# Substitutions in a minibinder against a Knr4/Smi1-like protein

The target was a bacterial Knr4/Smi1-like domain-containing protein.

Target sequence: MSIQALFPRARLAPPATEQAIAAAEATLGVRFPAQLRRFYLECDGFREDRGNAKYLLSLAEPDSVGSLVATTRFYWEEWPGFFPELDFRPFVFFGFSGGDDVWAIDWSRGDRIIRYHHHLGAEYEVAGRDILEVWRADYAQ

Starting binder: MLTFEEAYEVMLEAYRNGIVPSFAVFLDMVGVKDPNSEAYREAFMQYVKDTKEIVRQVKKEREENQ

Structure prediction before any mutation:
Amino acid sequence: MSIQALFPRARLAPPATEQAIAAAEATLGVRFPAQLRRFYLECDGFREDRGNAKYLLSLAEPDSVGSLVATTRFYWEEWPGFFPELDFRPFVFFGFSGGDDVWAIDWSRGDRIIRYHHHLGAEYEVAGRDILEVWRADYAQ
Amino acid sequence: MLTFEEAYEVMLEAYRNGIVPSFAVFLDMVGVKDPNSEAYREAFMQYVKDTKEIVRQVKKEREENQ
Repeated sequence: MSIQALFPRARLAPPATEQAIAAAEATLGVRFPAQLRRFYLECDGFREDRGNAKYLLSLAEPDSVGSLVATTRFYWEEWPGFFPELDFRPFVFFGFSGGDDVWAIDWSRGDRIIRYHHHLGAEYEVAGRDILEVWRADYAQ
Repeated sequence: MLTFEEAYEVMLEAYRNGIVPSFAVFLDMVGVKDPNSEAYREAFMQYVKDTKEIVRQVKKEREENQ
């Protein structure tokens, strides 16, 4: 089933190239899980026109505030200064929802999908193991 | 209703006091209500941008005062 069919309110950007995916991986020193790689091969950015909108961060413009690379580096290197108990490596931060939740995937531990409520403190939760399933379920909130 | 610049200053002061405003609070400050609007999408990106800038600013201030 296509991403557009699963998320009918989504605006999908054109697919990322293999080179863009590889560049992001090299910059971050990670390997994207297969599900994340497949997502980017279908669209390099995903925005919804609805409440509790889901945003997939783009691989383009790695220095942009809306990029996966910049967001991941922010949560690895800068955000823990406010919450010294947090350690987000090796999470890859691929998205936002509702503006309050930051979503990551833990490539080192069986594709755990992480939901982090950045305004609520130092804890995150494991929401599941499949991005599309977790994001669709999150609309029920 | 605040401008984005005014909302930034409110958020900056909140961070200085150890409080992280939610996006819902930001939307309320700038008077954006319709999640299907371009204004909502613009506010979201501004909130993300402002958060990163503010975190860097406050971290710098704390380092200079230590």

Every structure and binding effect described here was predicted by computation rather than measured.

## R41Y

With R41Y, in the binder's third helix, predicted affinity was far higher. The arginine had formed a salt bridge with target D49 but sat near the like charge of target R11. Tyrosine instead lay against target R47 and Y55, and binder E38 gained a salt bridge to R47. Relieved repulsion and aromatic packing probably both helped. This variant became the incumbent.

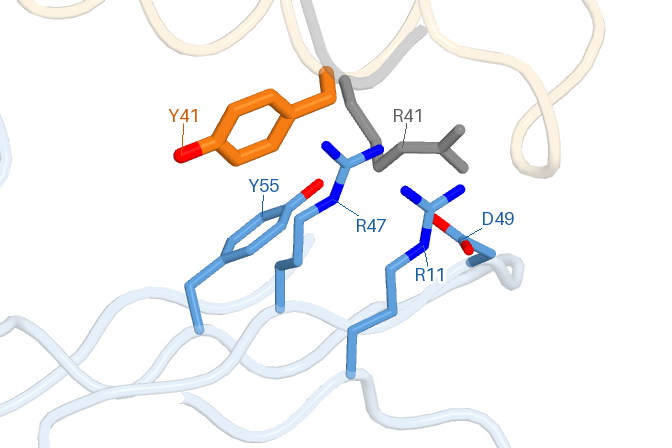
R41Y, with the old side chain gray, the new one orange, and target R11, R47, D49 and Y55 blue. In every panel, a dashed line is a polar contact in that particular model; some don't hold up in repeat predictions, and the text doesn't count them.

## Y41Q

Computed binding went down with Y41Q. Glutamine still touched target R47 and hydrogen-bonded to target Y55 and the E48 backbone, but the packing against Y55 disappeared, as did the bridge from binder E38 to target R11. The polar contacts apparently could not replace the ring.

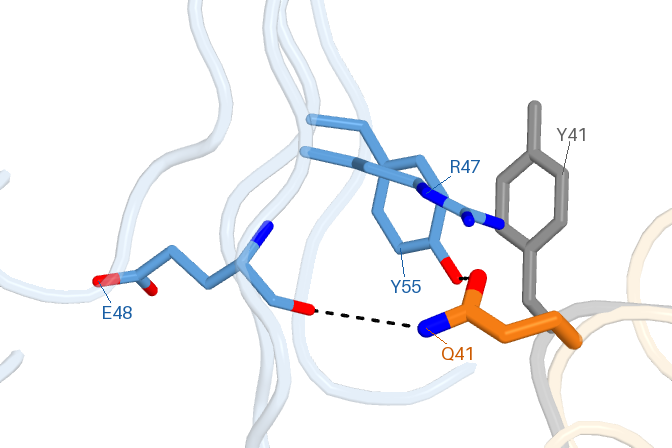
Y41Q with target R47, E48 and Y55.

## Y15V

Y15V, in the binder's first helix, underperformed the incumbent in silico. Tyrosine had spanned two target aromatics, W79 and F82. The shorter valine reached only F82, suggesting that hydrophobicity without reach was insufficient.

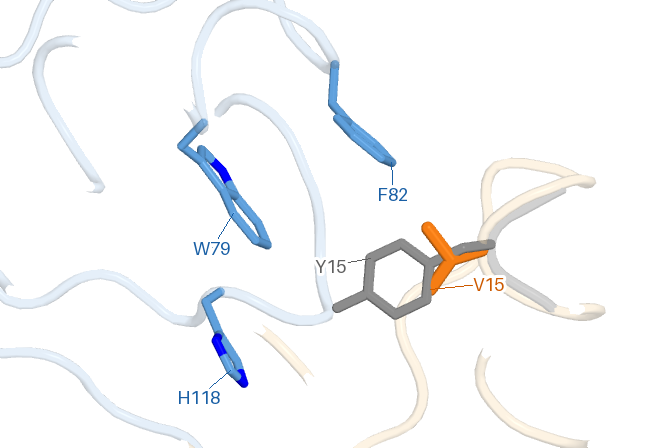
Y15V beside target W79, F82 and H118.

## V20A

Predicted affinity was lower for V20A, in a binder loop. Valine had nestled against target W79, H118 and H119, whereas alanine only grazed them, presumably leaving that space underfilled.

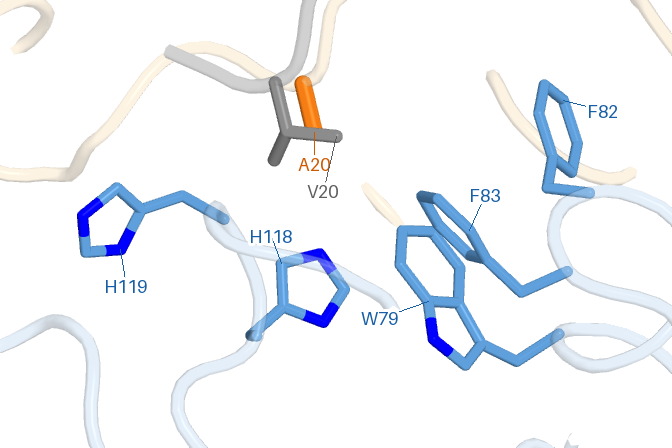
V20A among target W79, F82, F83, H118 and H119.

## E38D

E38D, in the third helix, left computed binding about level, and the incumbent stayed. Aspartate kept the salt bridges to target R11 and R47, so a shorter carboxylate seemed to serve equally well.

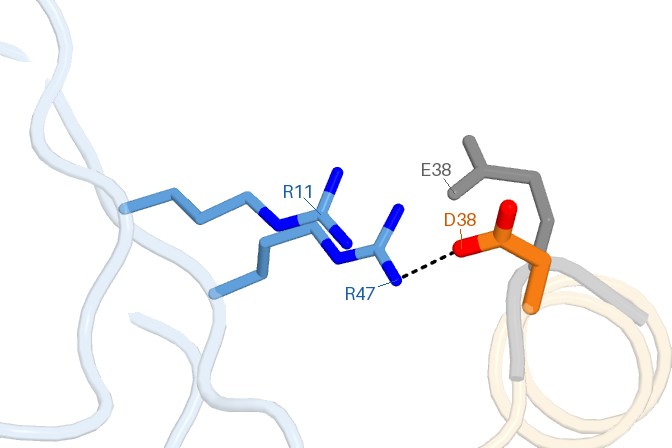
E38D with target R11 and R47.

## K49E

The charge reversal K49E, further along that helix, was comparable by the score and was not kept. Both side chains rested against target V65, a contact that probably relied on their aliphatic stems rather than their charged tips.

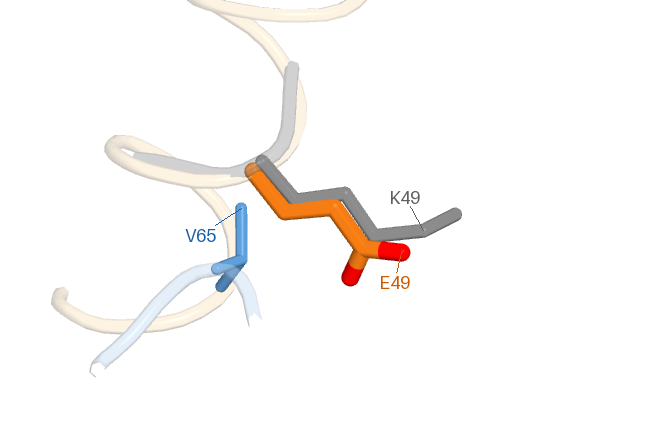
K49E next to target V65.

## Y15S

Computed binding went down sharply with Y15S. Serine touched target F82 but, unlike tyrosine, missed W79. Among other shifts, binder V20 lost target H119 and binder R62 lost target F82. A small polar group was likely a poor cover for this aromatic surface.

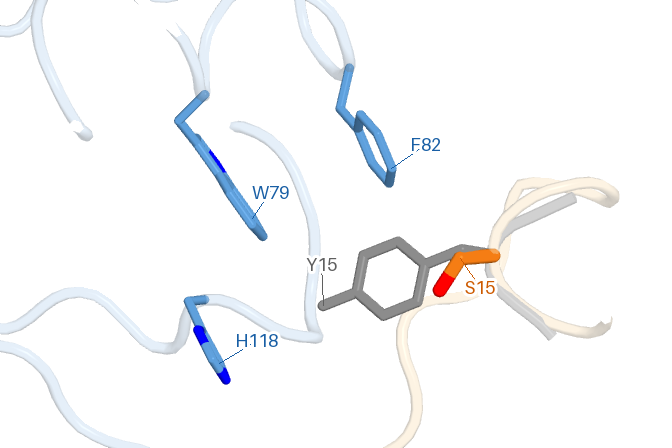
Y15S with target W79, F82 and H118.

## Y15H

Y15H was far inferior to the incumbent by the score. Histidine made only marginal contact with target W79 and F82, both of which tyrosine had engaged. Its smaller, more polar ring suggested that aromaticity alone was not enough here.

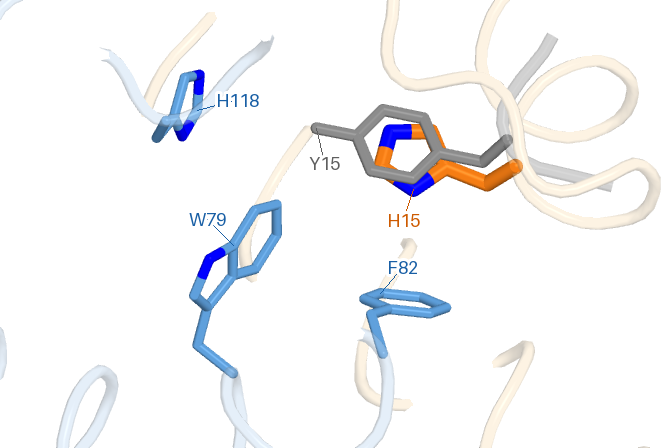
Y15H near target W79, F82 and H118.

## S22A

Predicted affinity was essentially unchanged by the loop substitution S22A, which was not adopted. Alanine leaned on target H119 as serine had, so the hydroxyl looked dispensable. Binder R62 lost its contact with target F82 at no evident cost.

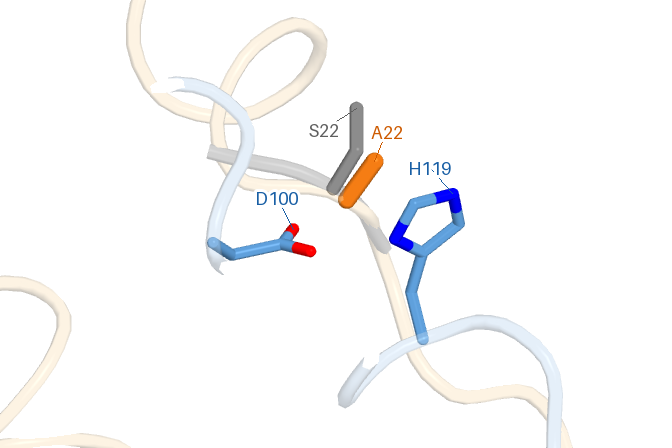
S22A with target D100 and H119.

## E38Y

The E38Y variant underperformed in silico. Glutamate's salt bridges to target R11 and R47 vanished, and tyrosine found no stable partner. A residue that suited binder position 41 thus failed a helical turn away, where charge seemed to matter more.

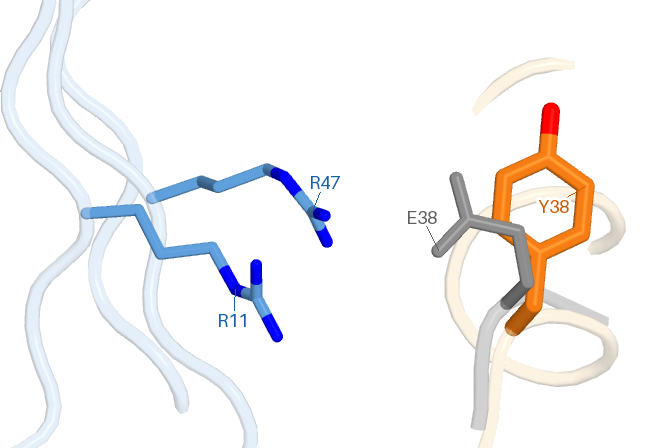
E38Y alongside target R11 and R47.

## Y41E

Y41E lowered predicted affinity. Glutamate packed against target R47 and formed a salt bridge with it, but gave up target Y55, while binder E38 lost its bridges to target R11 and R47. The neighbouring acids may have competed for the same basic patch.

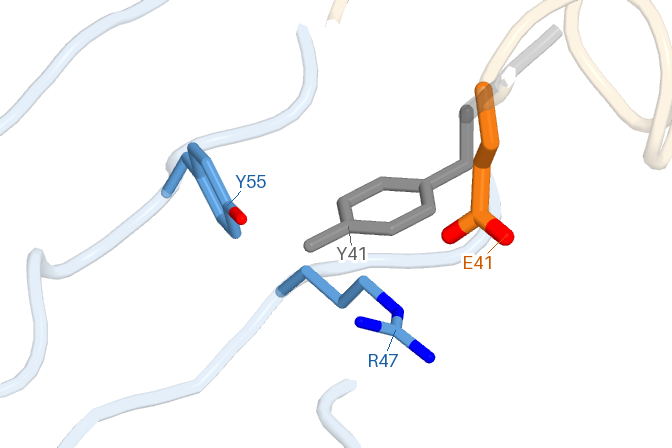
Y41E with target R47 and Y55.

## E38Q

E38Q proved inferior by the score. Glutamine offered a hydrogen bond to target R47 in place of the salt bridges to R11 and R47. Because the amide is nearly the same size as glutamate, this was the cleanest evidence that the negative charge mattered.

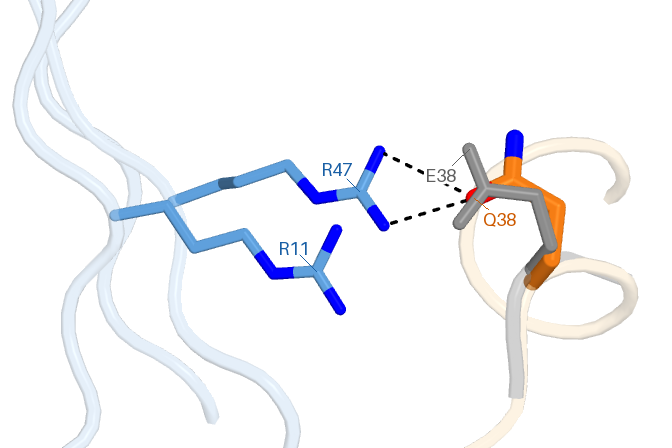
E38Q beside target R11 and R47.

## K52R

Computed binding went up with K52R, in the third helix. In the incumbent, lysine had touched only target F74. Arginine packed against target V65, T71 and F74 and hydrogen-bonded to T71 and the V65 backbone, although binder V48 lost its own contact with V65. The broad, flat guanidinium group plausibly fitted this partly polar site better. K52R joined R41Y in the incumbent.

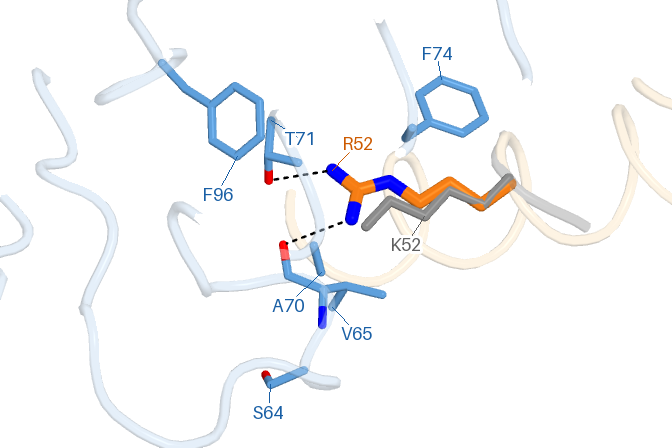
K52R among target S64, V65, A70, T71, F74 and F96.

## R52T

R52T underperformed the new incumbent in silico by a wide margin. Threonine retained target F74 but lost the packing and hydrogen bonds with V65 and T71. It was probably too short to span the site.

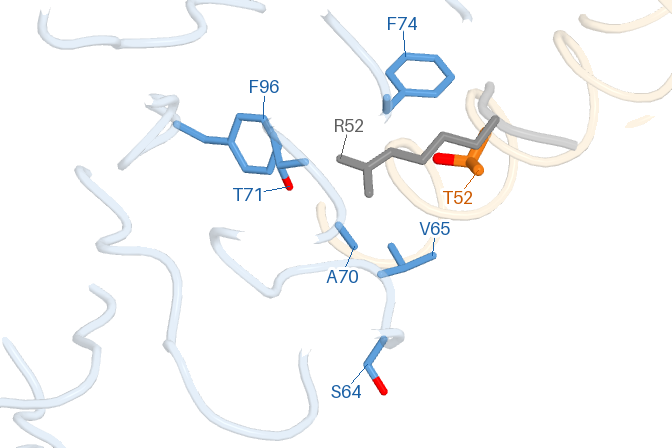
R52T with nearby target residues, including V65, T71 and F74.

## R52H

With R52H, predicted affinity held roughly steady, and arginine was retained. Histidine lacked arginine's hydrogen bonds but still contacted target V65 and F74. Meanwhile, the salt bridge to target E78 passed from binder R56 to binder K59. Reaching both V65 and F74 may therefore have mattered more than the hydrogen bonds, though the rearrangement complicated that reading.

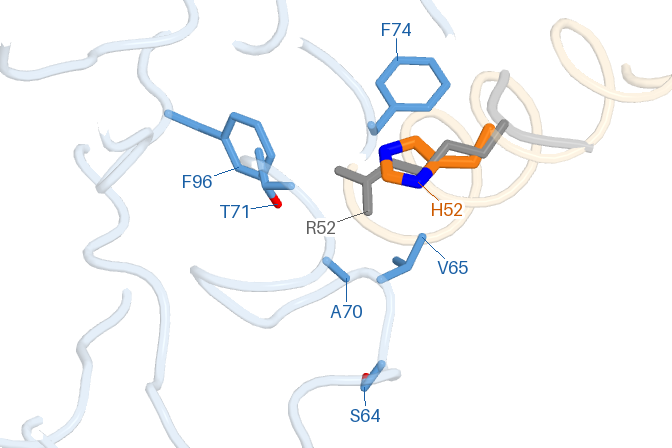
R52H and its target neighbours, including V65, T71 and F74.

## N36E

N36E, in the loop before the third helix, outperformed the incumbent in silico. Asparagine's hydrogen bond to target R9 gave way to a salt bridge, and glutamate also lay against target D49. Pairing with the arginine apparently outweighed any penalty for approaching another acid. N36E was carried forward with R41Y and K52R.

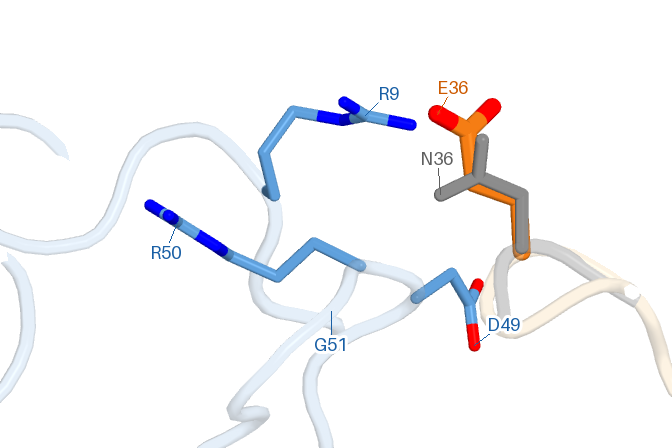
N36E with target R9, D49, R50 and G51.

## Y15K

Y15K sent computed binding down. In this incumbent, tyrosine both covered target W79 and F82 and hydrogen-bonded to target H118. Lysine kept only F82, suggesting that a long, flexible chain could not stand in for the broad ring.

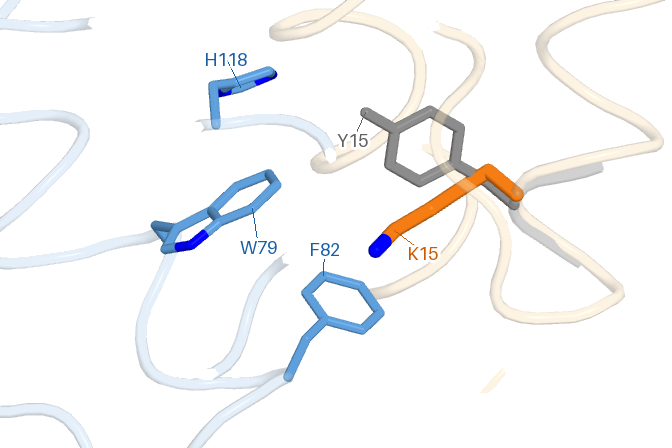
Y15K beside target W79, F82 and H118.

## R41Y+K52R+N36E

The best design overall was R41Y+K52R+N36E. Its predicted affinity was far higher than that of the starting binder, and its interface was modelled with confidence.

Final sequence: MLTFEEAYEVMLEAYRNGIVPSFAVFLDMVGVKDPESEAYYEAFMQYVKDTREIVRQVKKEREENQ

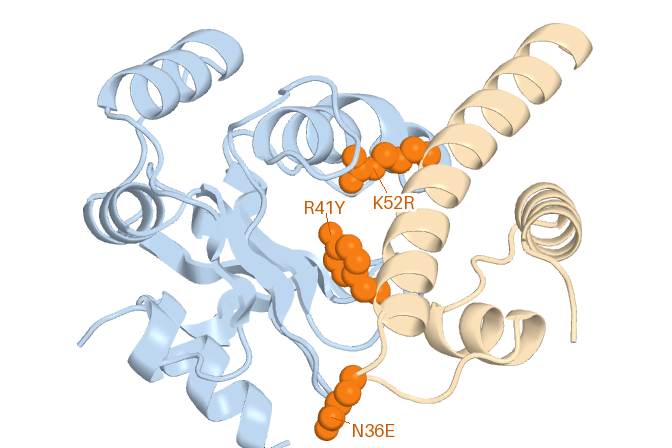
The final complex, with the target pale blue, the binder pale orange, and the side chains of R41Y+K52R+N36E as orange spheres.

The predictions favored a binder that met the target's arginines with well-placed acids: glutamate at binder position 36 for target R9, and glutamate or aspartate at 38 for target R11 and R47. Neutral replacements at 38 fared worse. Position 41 did best with tyrosine against target R47 and Y55, while arginine, glutamine and an additional acid were all disfavored.

The target's aromatic surface called for enough bulk to cover it. Computed binding was best with tyrosine at binder position 15, across target W79 and F82, and valine at 20, against target W79 and H119. The changes to avoid were trimming 20 to alanine and every replacement tried at 15, especially serine and histidine.

At binder position 52, the predictions favored a side chain reaching both target V65 and F74, as arginine and histidine did, and strongly disfavored the short threonine. Positions 22 and 49 each tolerated the one substitution tried. Binder F23, F44, Y47 and V55 also lined the modelled interface but were never varied, so their preferences remained unknown.